Client: One phenylalanine stands out on my target, the DUF6876 domain-containing protein from the Chryseobacterium group. It is a large aromatic residue in a helix of the predicted binding site, with polar asparagines and glutamines in the helices around it. I want a 64-residue minibinder for that site.
The target sequence is MKNLFVTTTLNHYLQAKNAFTIVNQIIKLQNNQQVFNEEFQVWKITKIDEITFSMERQDGNLNTILLHYFQSASIKIFELTVWLENTTLYFPNER
The starting binder is MSEFTLIVEDRVLNVDEEEARKYMERRIKEYEEDGFKVKEAKVEMDADGNGAYVTFEAEEEDDQ

Predicted complex (target, then binder):
């Protein structure tokens, strides 16, 4: 069992956008993708229609290594990029 | 299989302890709606009594 931290900045942004379920989706995918378990991950979330979102896991060279879809009518974002590094999830500009 | 424990520390301003605990209880429900099971939550008041840190420890609830 590992601890996953979300920075205060990202937590507040996700709460304000009704988008915290994105964290749940990332955690579910971590548990189910053993062949792609890396210590640094780029996650890009994009709204593709009225209720459908894509989640793309990229390597450090922007190559897509996983594409996942989920639905939400309440999320208020169009595009979000977050990094997962050493079990901390944060915005790229927080480095 | 690795399961992650979610750790969230939230900062709540301009609240007394009762208001901070109400905030904590509301956030627990919201985390559960987002698919988490909250295992622990606590309120720690700031030294000046005008704010609080609210900390959550939760696990992903996989219902398939």
């Amino acid at each position: 069992m590992k601890n996953l931290f979300v920075t205060t900045t990202l937590n507040h942004y996700l709460q304000a956008k009704n988008a915290f379920t994105i964290v749940n989706q990332i955690i579910k995918l971590q548990n189910n993708q053993q062949v792609f378990n890396e210590e640094f991950q780029v996650w890009k979330i994009t709204k593709i229609d009225e209720i459908t979102f894509s989640m793309e896991r990229q390597d450090g060279n922007l190559n897509t290594i996983l594409l996942h879809y989920f639905q939400s009518a309440s999320i208020k974002i169009f595009e979000l990029t977050v990094w997962l590094e050493n079990t901390t999830l944060y915005f790229p500009n927080e480095r | 299989m690795s399961e992650f424990t979610l750790i969230v520390e939230d900062r709540v301003l301009n609240v007394d302890e009762e208001e901070a605990r109400k905030y904590m209880e509301r956030r627990i429900k919201e985390y559960e709606e987002d698919g988490f099971k909250v295992k622990e939550a606590k309120v720690e008041m700031d030294a000046d009594g005008n704010g609080a840190y609210v900390t959550f420890e939760a696990e992903e609830e996989d219902d398939q």

Consultant: That phenylalanine is the target's F20. The site also takes in the target's first strand, K2 to F5, and apolar helix residues such as V23 and I27. Everything I tell you is computed, not measured: a structure prediction model supplies the poses, and each effect comes from comparing how favourably it rates the interfaces. Whether any of these designs really binds is unknown.

Client: Then I start with a double mutation, E3G/R27L. E3 is in the binder's N-terminal loop and R27 in its first helix. What do they touch, and does this design clear the bar set by the starting one?

Consultant: The start has no pose the model is sure of, so no contacts can be assigned to E3 or R27. As for the bar, no: the double mutant is predicted to fall short, and the start remains the working design. Its own pose is just as uncertain, so the contacts can't explain the drop or divide the blame between the two mutations.

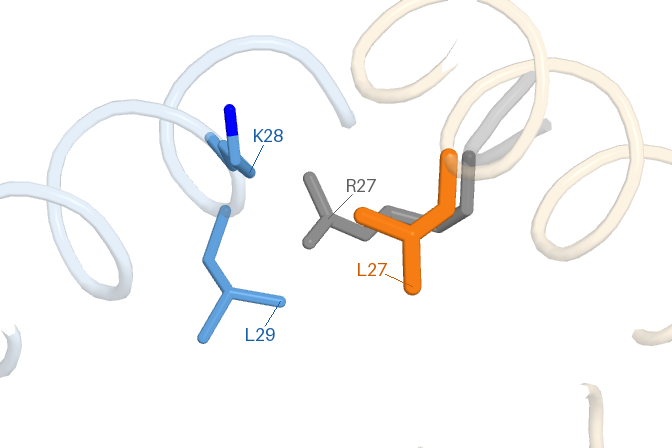
R27L with the old binder laid onto the new pose: the old side chain is gray, the new one orange, and the target's K28 and L29 blue. Each close-up shows one of several predicted models, with close polar atoms joined by dashes; some don't hold up in repeat predictions, and the text doesn't count them.

Client: Next is D34S alone, near the end of the binder's first helix. How does it alter the way the binder recognises the target?

Consultant: D34 has no dependable contacts to describe, since the start's pose is unsettled. Recognition is predicted to improve by a large margin, so D34S is carried forward. S34 now lies against the target's F20 and T21. With no reliable "before" to compare, the contacts don't tell us why the gain is so large.

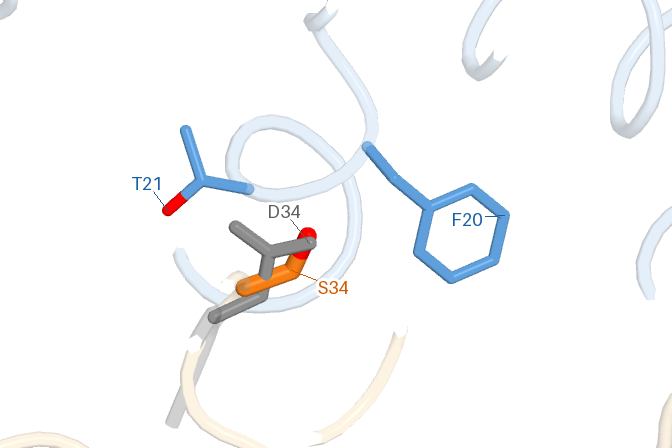
D34S beside the target's F20 and T21.

Client: With a pose to work from, consider R27H. R27 hydrogen-bonds to the target's N11 and rests on its Q15. Is the interaction likely to be reinforced?

Consultant: No, it is predicted to be undermined, and R27 stays. H27 keeps Q15 but not the bond to N11. Nearby, the binder's Y31 gains a hydrogen bond to the target's Q15, and the backbone bond to N24 passes from G35 to S34. A likely reason is that histidine is shorter than arginine and mostly uncharged.

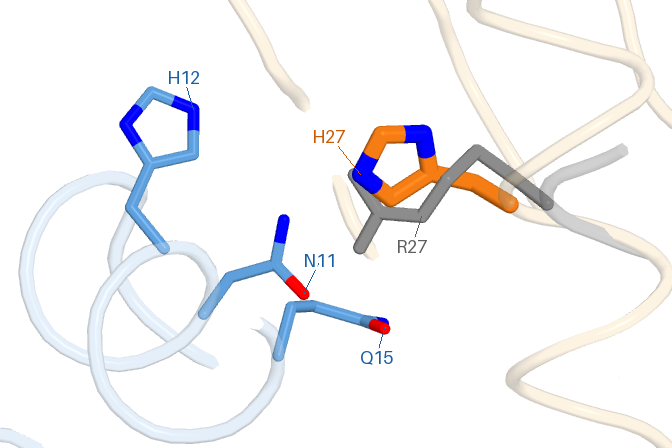
R27H near the target's N11, H12 and Q15.

Client: E59K reverses a charge on the binder's third strand, where E59 only grazes the target's M1. Does this design clear the bar?

Consultant: It is predicted to match the working design without surpassing it, so E59 stays. K59 has the same marginal contact with M1. A side chain that meets so little of the target probably has little influence, whatever its charge.

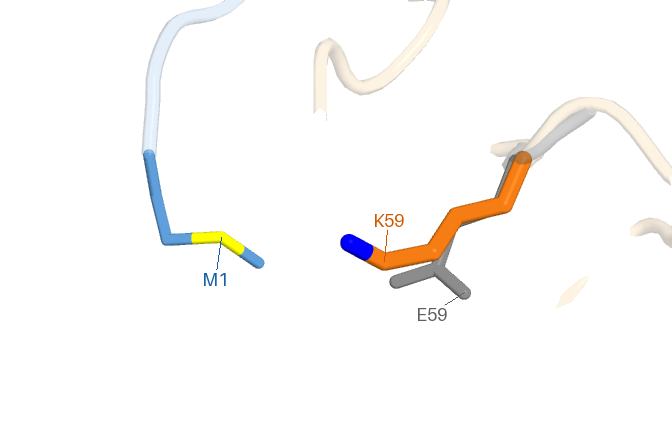
E59K near the target's M1.

Client: Now a pair at the N-terminal end, E3R/T5V. E3 pairs backbone to backbone with the target's K2 and rests on N31. T5, on the binder's first strand, pairs the same way with K2 and L4. How does recognition change?

Consultant: It is predicted to improve, plainly though not dramatically, and both mutations are carried forward. The backbone pairing survives, while R3 and V5 both reach the target's M1, and R3 keeps N31. The binder's F4 also gains a backbone hydrogen bond to N31 and contact with T87, and D63 forms a salt bridge with K28. Apolar V5 probably suits M1 better than threonine did, but the two mutations came together, so neither can claim the gain.

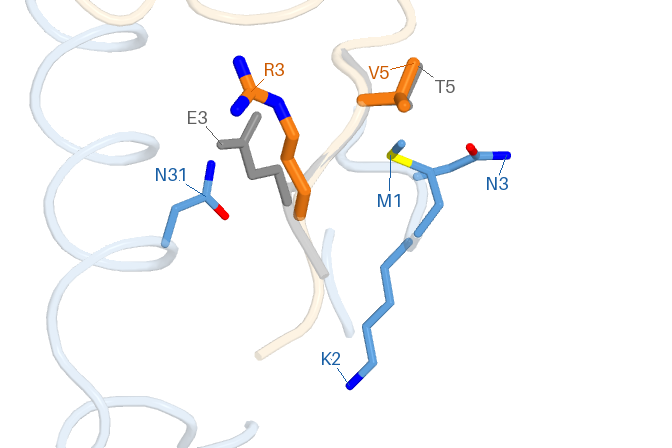
T5V and E3R near the target's M1, K2, N3 and N31.

Client: E60P comes next, on the third strand. E60 lies against the target's I27 and K28 and hydrogen-bonds to N31. Is the interaction likely to be reinforced?

Consultant: Yes, and strongly, by the prediction, so E60P joins the working design. P60 keeps I27 and K28 but gives up the bond to N31. Elsewhere, R3 now hydrogen-bonds to the backbone of the target's Q30 and reaches F36, and F4 reaches I27. F4's backbone bond to N31 and D10's contacts with H12 disappear. One plausible reason is that an uncharged, largely apolar side chain suits I27 better than glutamate.

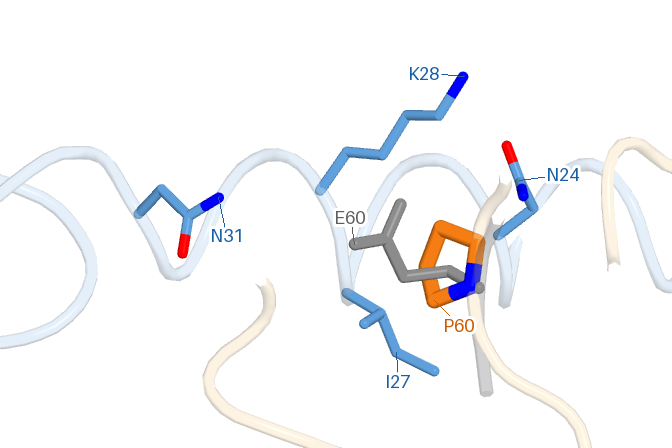
E60P near the target's N24, I27, K28 and N31.

Client: I7N puts a polar side chain on the first strand. I7 sits against the target's N3 and F5 and pairs through its backbone with L4. Does the design clear the bar?

Consultant: It is predicted to draw level, no more, so I7 stays. N7 keeps all of those contacts and adds a hydrogen bond to N3, while S34 loses touch with T21. The preserved backbone pairing may be why the change in polarity matters so little.

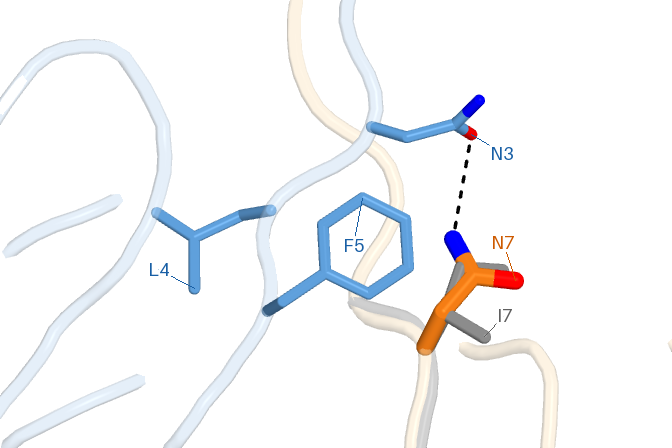
I7N near the target's N3, L4 and F5.

Client: What about S34Q? S34 touches the target's F20 and T21. Does a longer polar side chain there alter recognition?

Consultant: Recognition is predicted to be essentially unchanged, and S34 is kept. Q34 hydrogen-bonds to N18 and to the backbone of F20 and T21, and rests on N18 and F20. P60 also gains N24, but the binder's F36 loses I27. The new polar contacts may simply be offset by that lost apolar one.

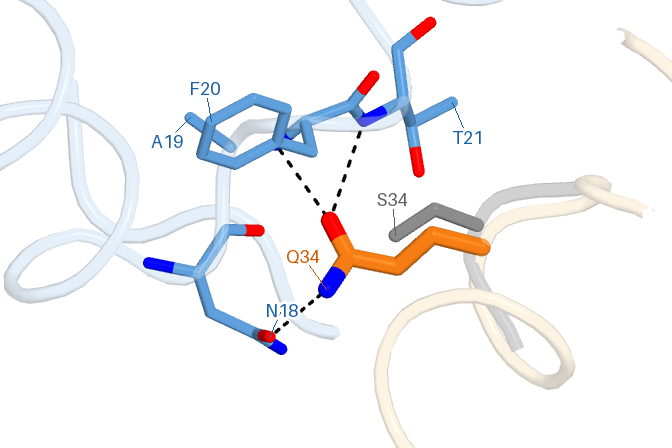
S34Q near the target's N18, A19, F20 and T21.

Client: Y31F removes only a hydroxyl from the first helix. Y31 lies against the target's F20. Is the interaction likely to be reinforced?

Consultant: No, it is predicted to be left about as it is, so Y31 stays. F31 still rests on F20, which suggests the ring matters more here than the hydroxyl. Around it, V8 gains F20, R27 bonds to N11 and E30 to Q15, while D10 loses its bond to Q15 and S34 its contact with T21.

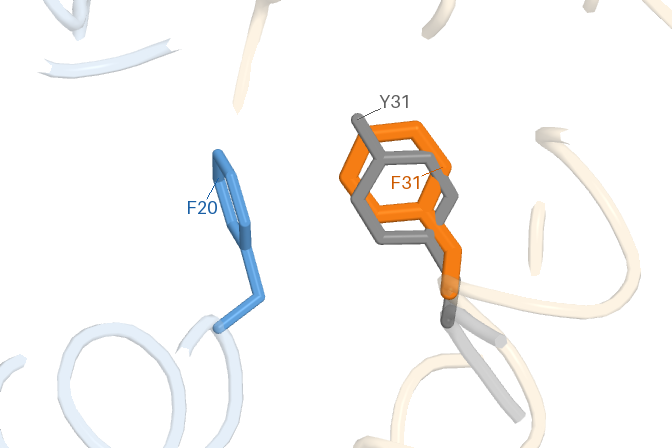
Y31F beside the target's F20.

Client: Now R3A/Y31T together. R3 pairs through its backbone with the target's K2, hydrogen-bonds to the backbone of Q30 and touches F36. Y31 rests on F20. Does the double mutant clear the bar?

Consultant: No, it is predicted to fall far short, and both original residues stay. A3 keeps only the backbone pairing with K2, while T31 still touches F20. D10 gains H12 but loses Q15, R27 bonds to N11, and the binder's L6 loses V23. The design gives up both a long charged side chain and an aromatic ring. Since Y31F keeps the ring and holds level, losing the ring is a fair suspect, but nothing here separates it from R3A.

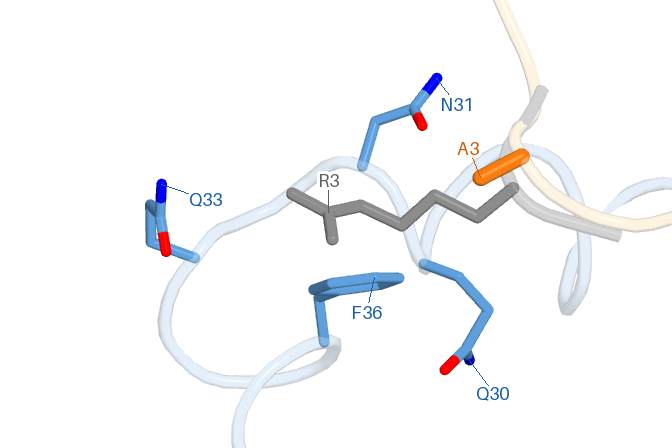
R3A near the target's Q30, N31, Q33 and F36.

Client: F4M swaps an aromatic for a flexible apolar residue on the first strand. F4 touches the target's K2, L4, I27 and Q30. How does recognition change?

Consultant: It is predicted to stay about the same, so F4 is retained. M4 covers the same four residues and adds a backbone hydrogen bond to N31. R3 loses both Q30 and F36, and S34 loses T21. Methionine is also large and apolar, which probably explains why it can stand in. Notice that R3's side-chain contacts vanish here without a visible penalty.

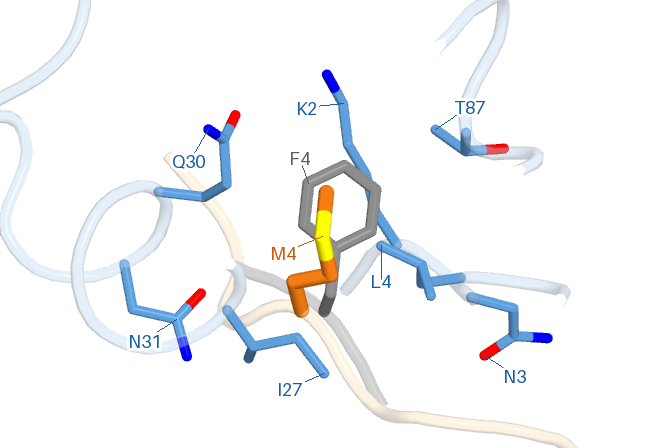
F4M near the target's K2, N3, L4, I27, Q30, N31 and T87.

Client: S34D/E59K brings back the original aspartate along with the charge reversal at 59. S34 touches the target's F20 and T21, and E59 grazes M1. Is the interaction likely to be reinforced?

Consultant: No, the prediction leaves it about where it was, and neither mutation is adopted. D34 keeps F20 and T21 and adds a backbone hydrogen bond to T21, while K59 holds no lasting contact. P60 gains N24, G35 loses its backbone bond to N24, and F36 loses I27. So aspartate at 34 looks tolerable in this context, at least alongside K59. The early gain from D34S therefore isn't a simple rule against negative charge.

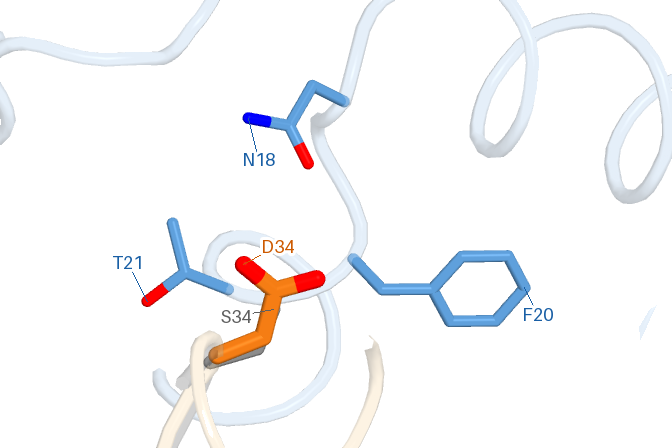
S34D near the target's N18, F20 and T21.

Client: I7V trims the same first-strand side chain that I7N made polar. I7 rests on the target's N3 and F5 and pairs with L4. Does this design clear the bar?

Consultant: It is expected to equal the working design, not beat it, so I7 remains. V7 reproduces every one of those contacts. Valine is only slightly smaller and just as apolar, so a near-tie is easy to understand.

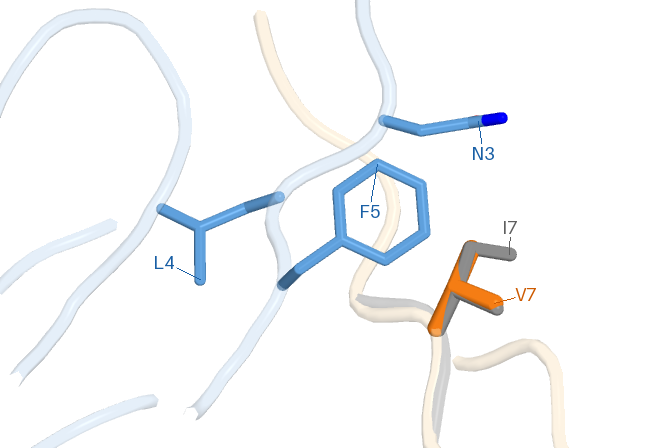
I7V near the target's N3, L4 and F5.

Client: S34H offers a ring at position 34, where serine touches the target's F20 and T21. Does it alter recognition?

Consultant: Hardly at all, according to the prediction, and S34 stays. H34 keeps both residues, reaches N18, and hydrogen-bonds to N18 and to T21's side chain and backbone. Its own backbone bonds to N24. R27 gains a bond to N11, while F36 loses I27. As with glutamine, extra polar contacts bring no predicted gain, perhaps because apolar contact is lost elsewhere.

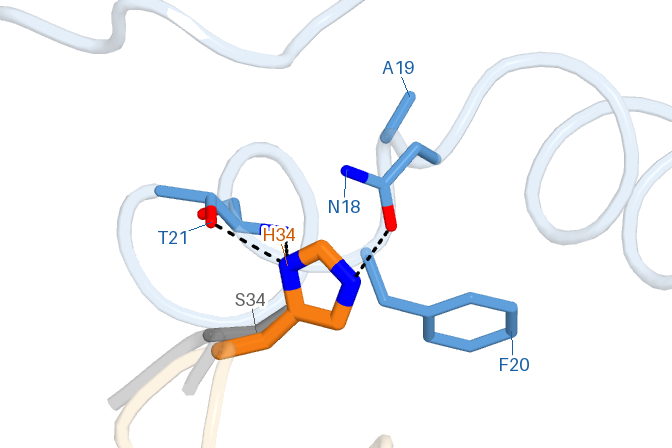
S34H near the target's N18, A19, F20 and T21.

Client: M1Q/D10N next. M1's backbone hydrogen-bonds to the target's N31, and D10, on the first strand, bonds to N11 and Q15. Is the interaction likely to be reinforced?

Consultant: No, it is predicted to remain much as it was, so M1 and D10 stay. Q1 merely brushes N31, and N10 keeps N11 but loses Q15, which R27 now hydrogen-bonds instead. That replacement bond may help the pair break even. Asparagine can still hydrogen-bond, even without aspartate's charge.

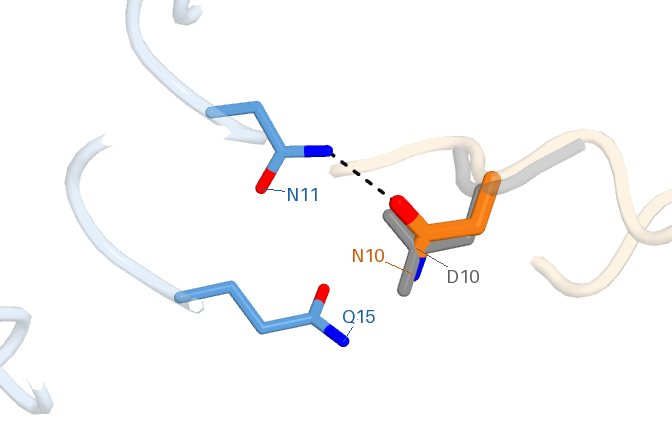
D10N near the target's N11 and Q15.

Client: Q64K adds a positive charge at the C-terminus, where Q64 has no lasting contact with the target. Does it clear the bar?

Consultant: It is predicted to tie with the working design, and Q64 is kept. K64 finds no lasting contact either, so there is probably little for its charge to act on.

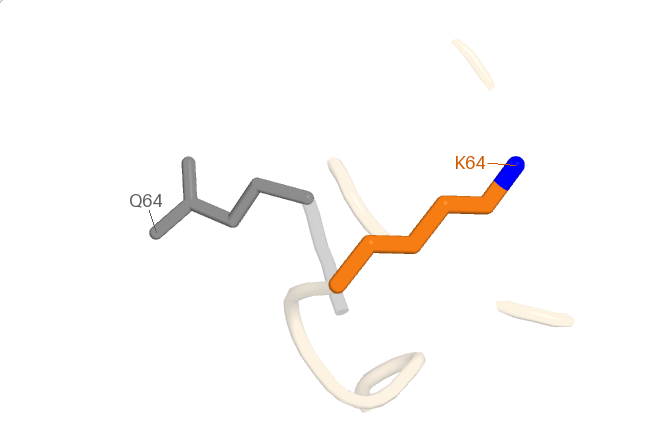
Q64K with the old binder laid onto the new pose, with no target residue close enough to be drawn.

Client: M1N/P60Q changes two contact positions. M1's backbone bonds to the target's N31, and P60 rests on I27 and K28. How does recognition change?

Consultant: It is predicted to worsen severely, so both mutations are dropped. N1 has no lasting contact. Q60 hydrogen-bonds to N24's side chain and backbone and keeps I27, but loses K28. V8 gains N11, E9 a backbone bond to T8, and D10 a bond to H12, while R3 loses Q30 and F36, and L6 loses V23. Glutamine, like the earlier glutamate, is more polar than proline, which may suit this patch poorly. M1N came along too, so the blame can't be assigned.

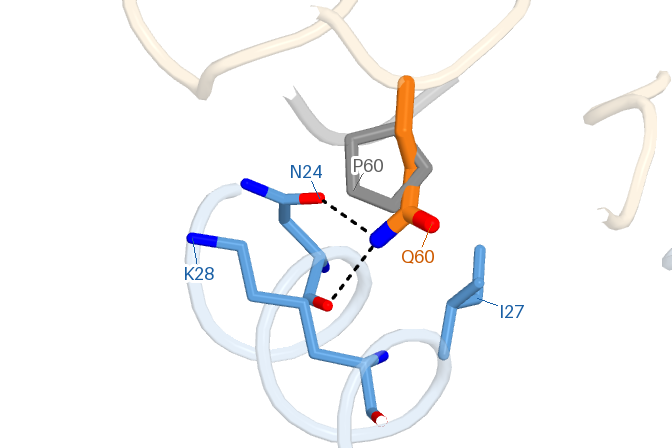
P60Q near the target's N24, I27 and K28.

Client: M1Q/R27Y puts an aromatic ring at 27. M1's backbone bonds to the target's N31, and R27 rests on Q15. Is the interaction likely to be reinforced?

Consultant: No, it is predicted to be badly undermined, and M1 and R27 stay. Q1 barely meets N31. Y27 actually gains contacts: hydrogen bonds to N11 and H12, and F20 as well as Q15. D10 also bonds to H12. But L6 shifts to L4 and F5, losing F20 and V23, and F4 loses I27. M1Q was tolerated alongside D10N, so R27Y is the likelier culprit, though not a proven one. Y27's own contacts don't explain the loss.

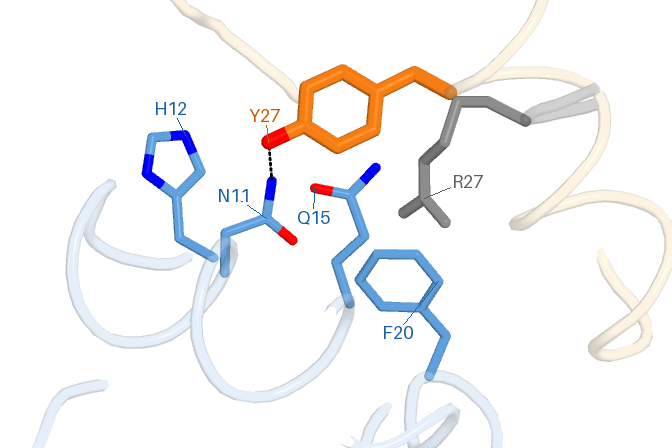
R27Y near the target's N11, H12, Q15 and F20.

Client: That was my last mutation. Which design finishes as the best?

Consultant: The working design with D34S, E3R, T5V and E60P. It is predicted to be far better than the start, with a confidently modelled interface.
Its sequence is MSRFVLIVEDRVLNVDEEEARKYMERRIKEYEESGFKVKEAKVEMDADGNGAYVTFEAEPEDDQ

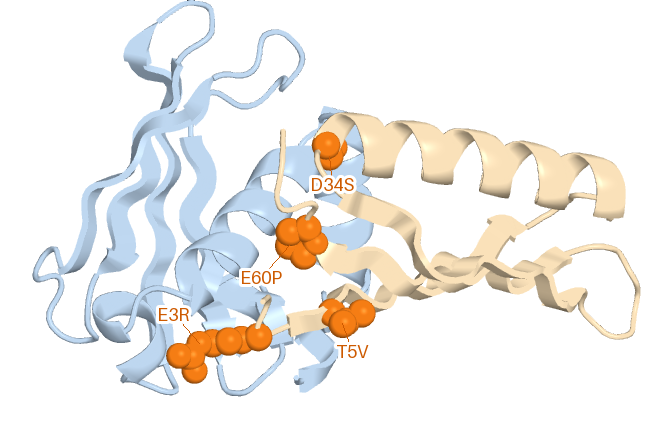
The whole final complex, with the target pale blue, the binder pale orange, and the side chains that differ from the start as orange spheres.

Client: So what does this target want from a binder?

Consultant: The predictions favor a first strand that pairs with the target's K2 to L4 and carries apolar side chains. Position 4 accepts phenylalanine or methionine. Position 7 is forgiving, taking isoleucine, valine or even asparagine. L6 sits on F20 and V23, and every design that fell far behind lost its V23 contact. That is a correlation, since L6 itself was never mutated, but it argues for protecting that contact.

Client: And the rest of the interface?

Consultant: Keep an aromatic at 31 against F20; tyrosine and phenylalanine are predicted to be equivalent, while threonine appeared only in a poor double mutant. Keep arginine at 27, because histidine alone ranked worse, and leucine and tyrosine did badly in pairs. Keep proline at 60 beside I27, and avoid glutamate there; glutamine is suspect too. F36 covers F20, V23, N24 and I27, so a large apolar residue looks sensible, though it is untested. R3 and V5 are favored as a pair, with their separate shares unknown.

Client: Where is there freedom?

Consultant: Position 34 accepts serine, glutamine or histidine, and aspartate when paired with K59. Positions 59 and 64 seem indifferent to charge. The broader lesson is to avoid chasing hydrogen bonds for their own sake: several mutations added them without any predicted gain, and R27Y added them in a design that ranked far worse.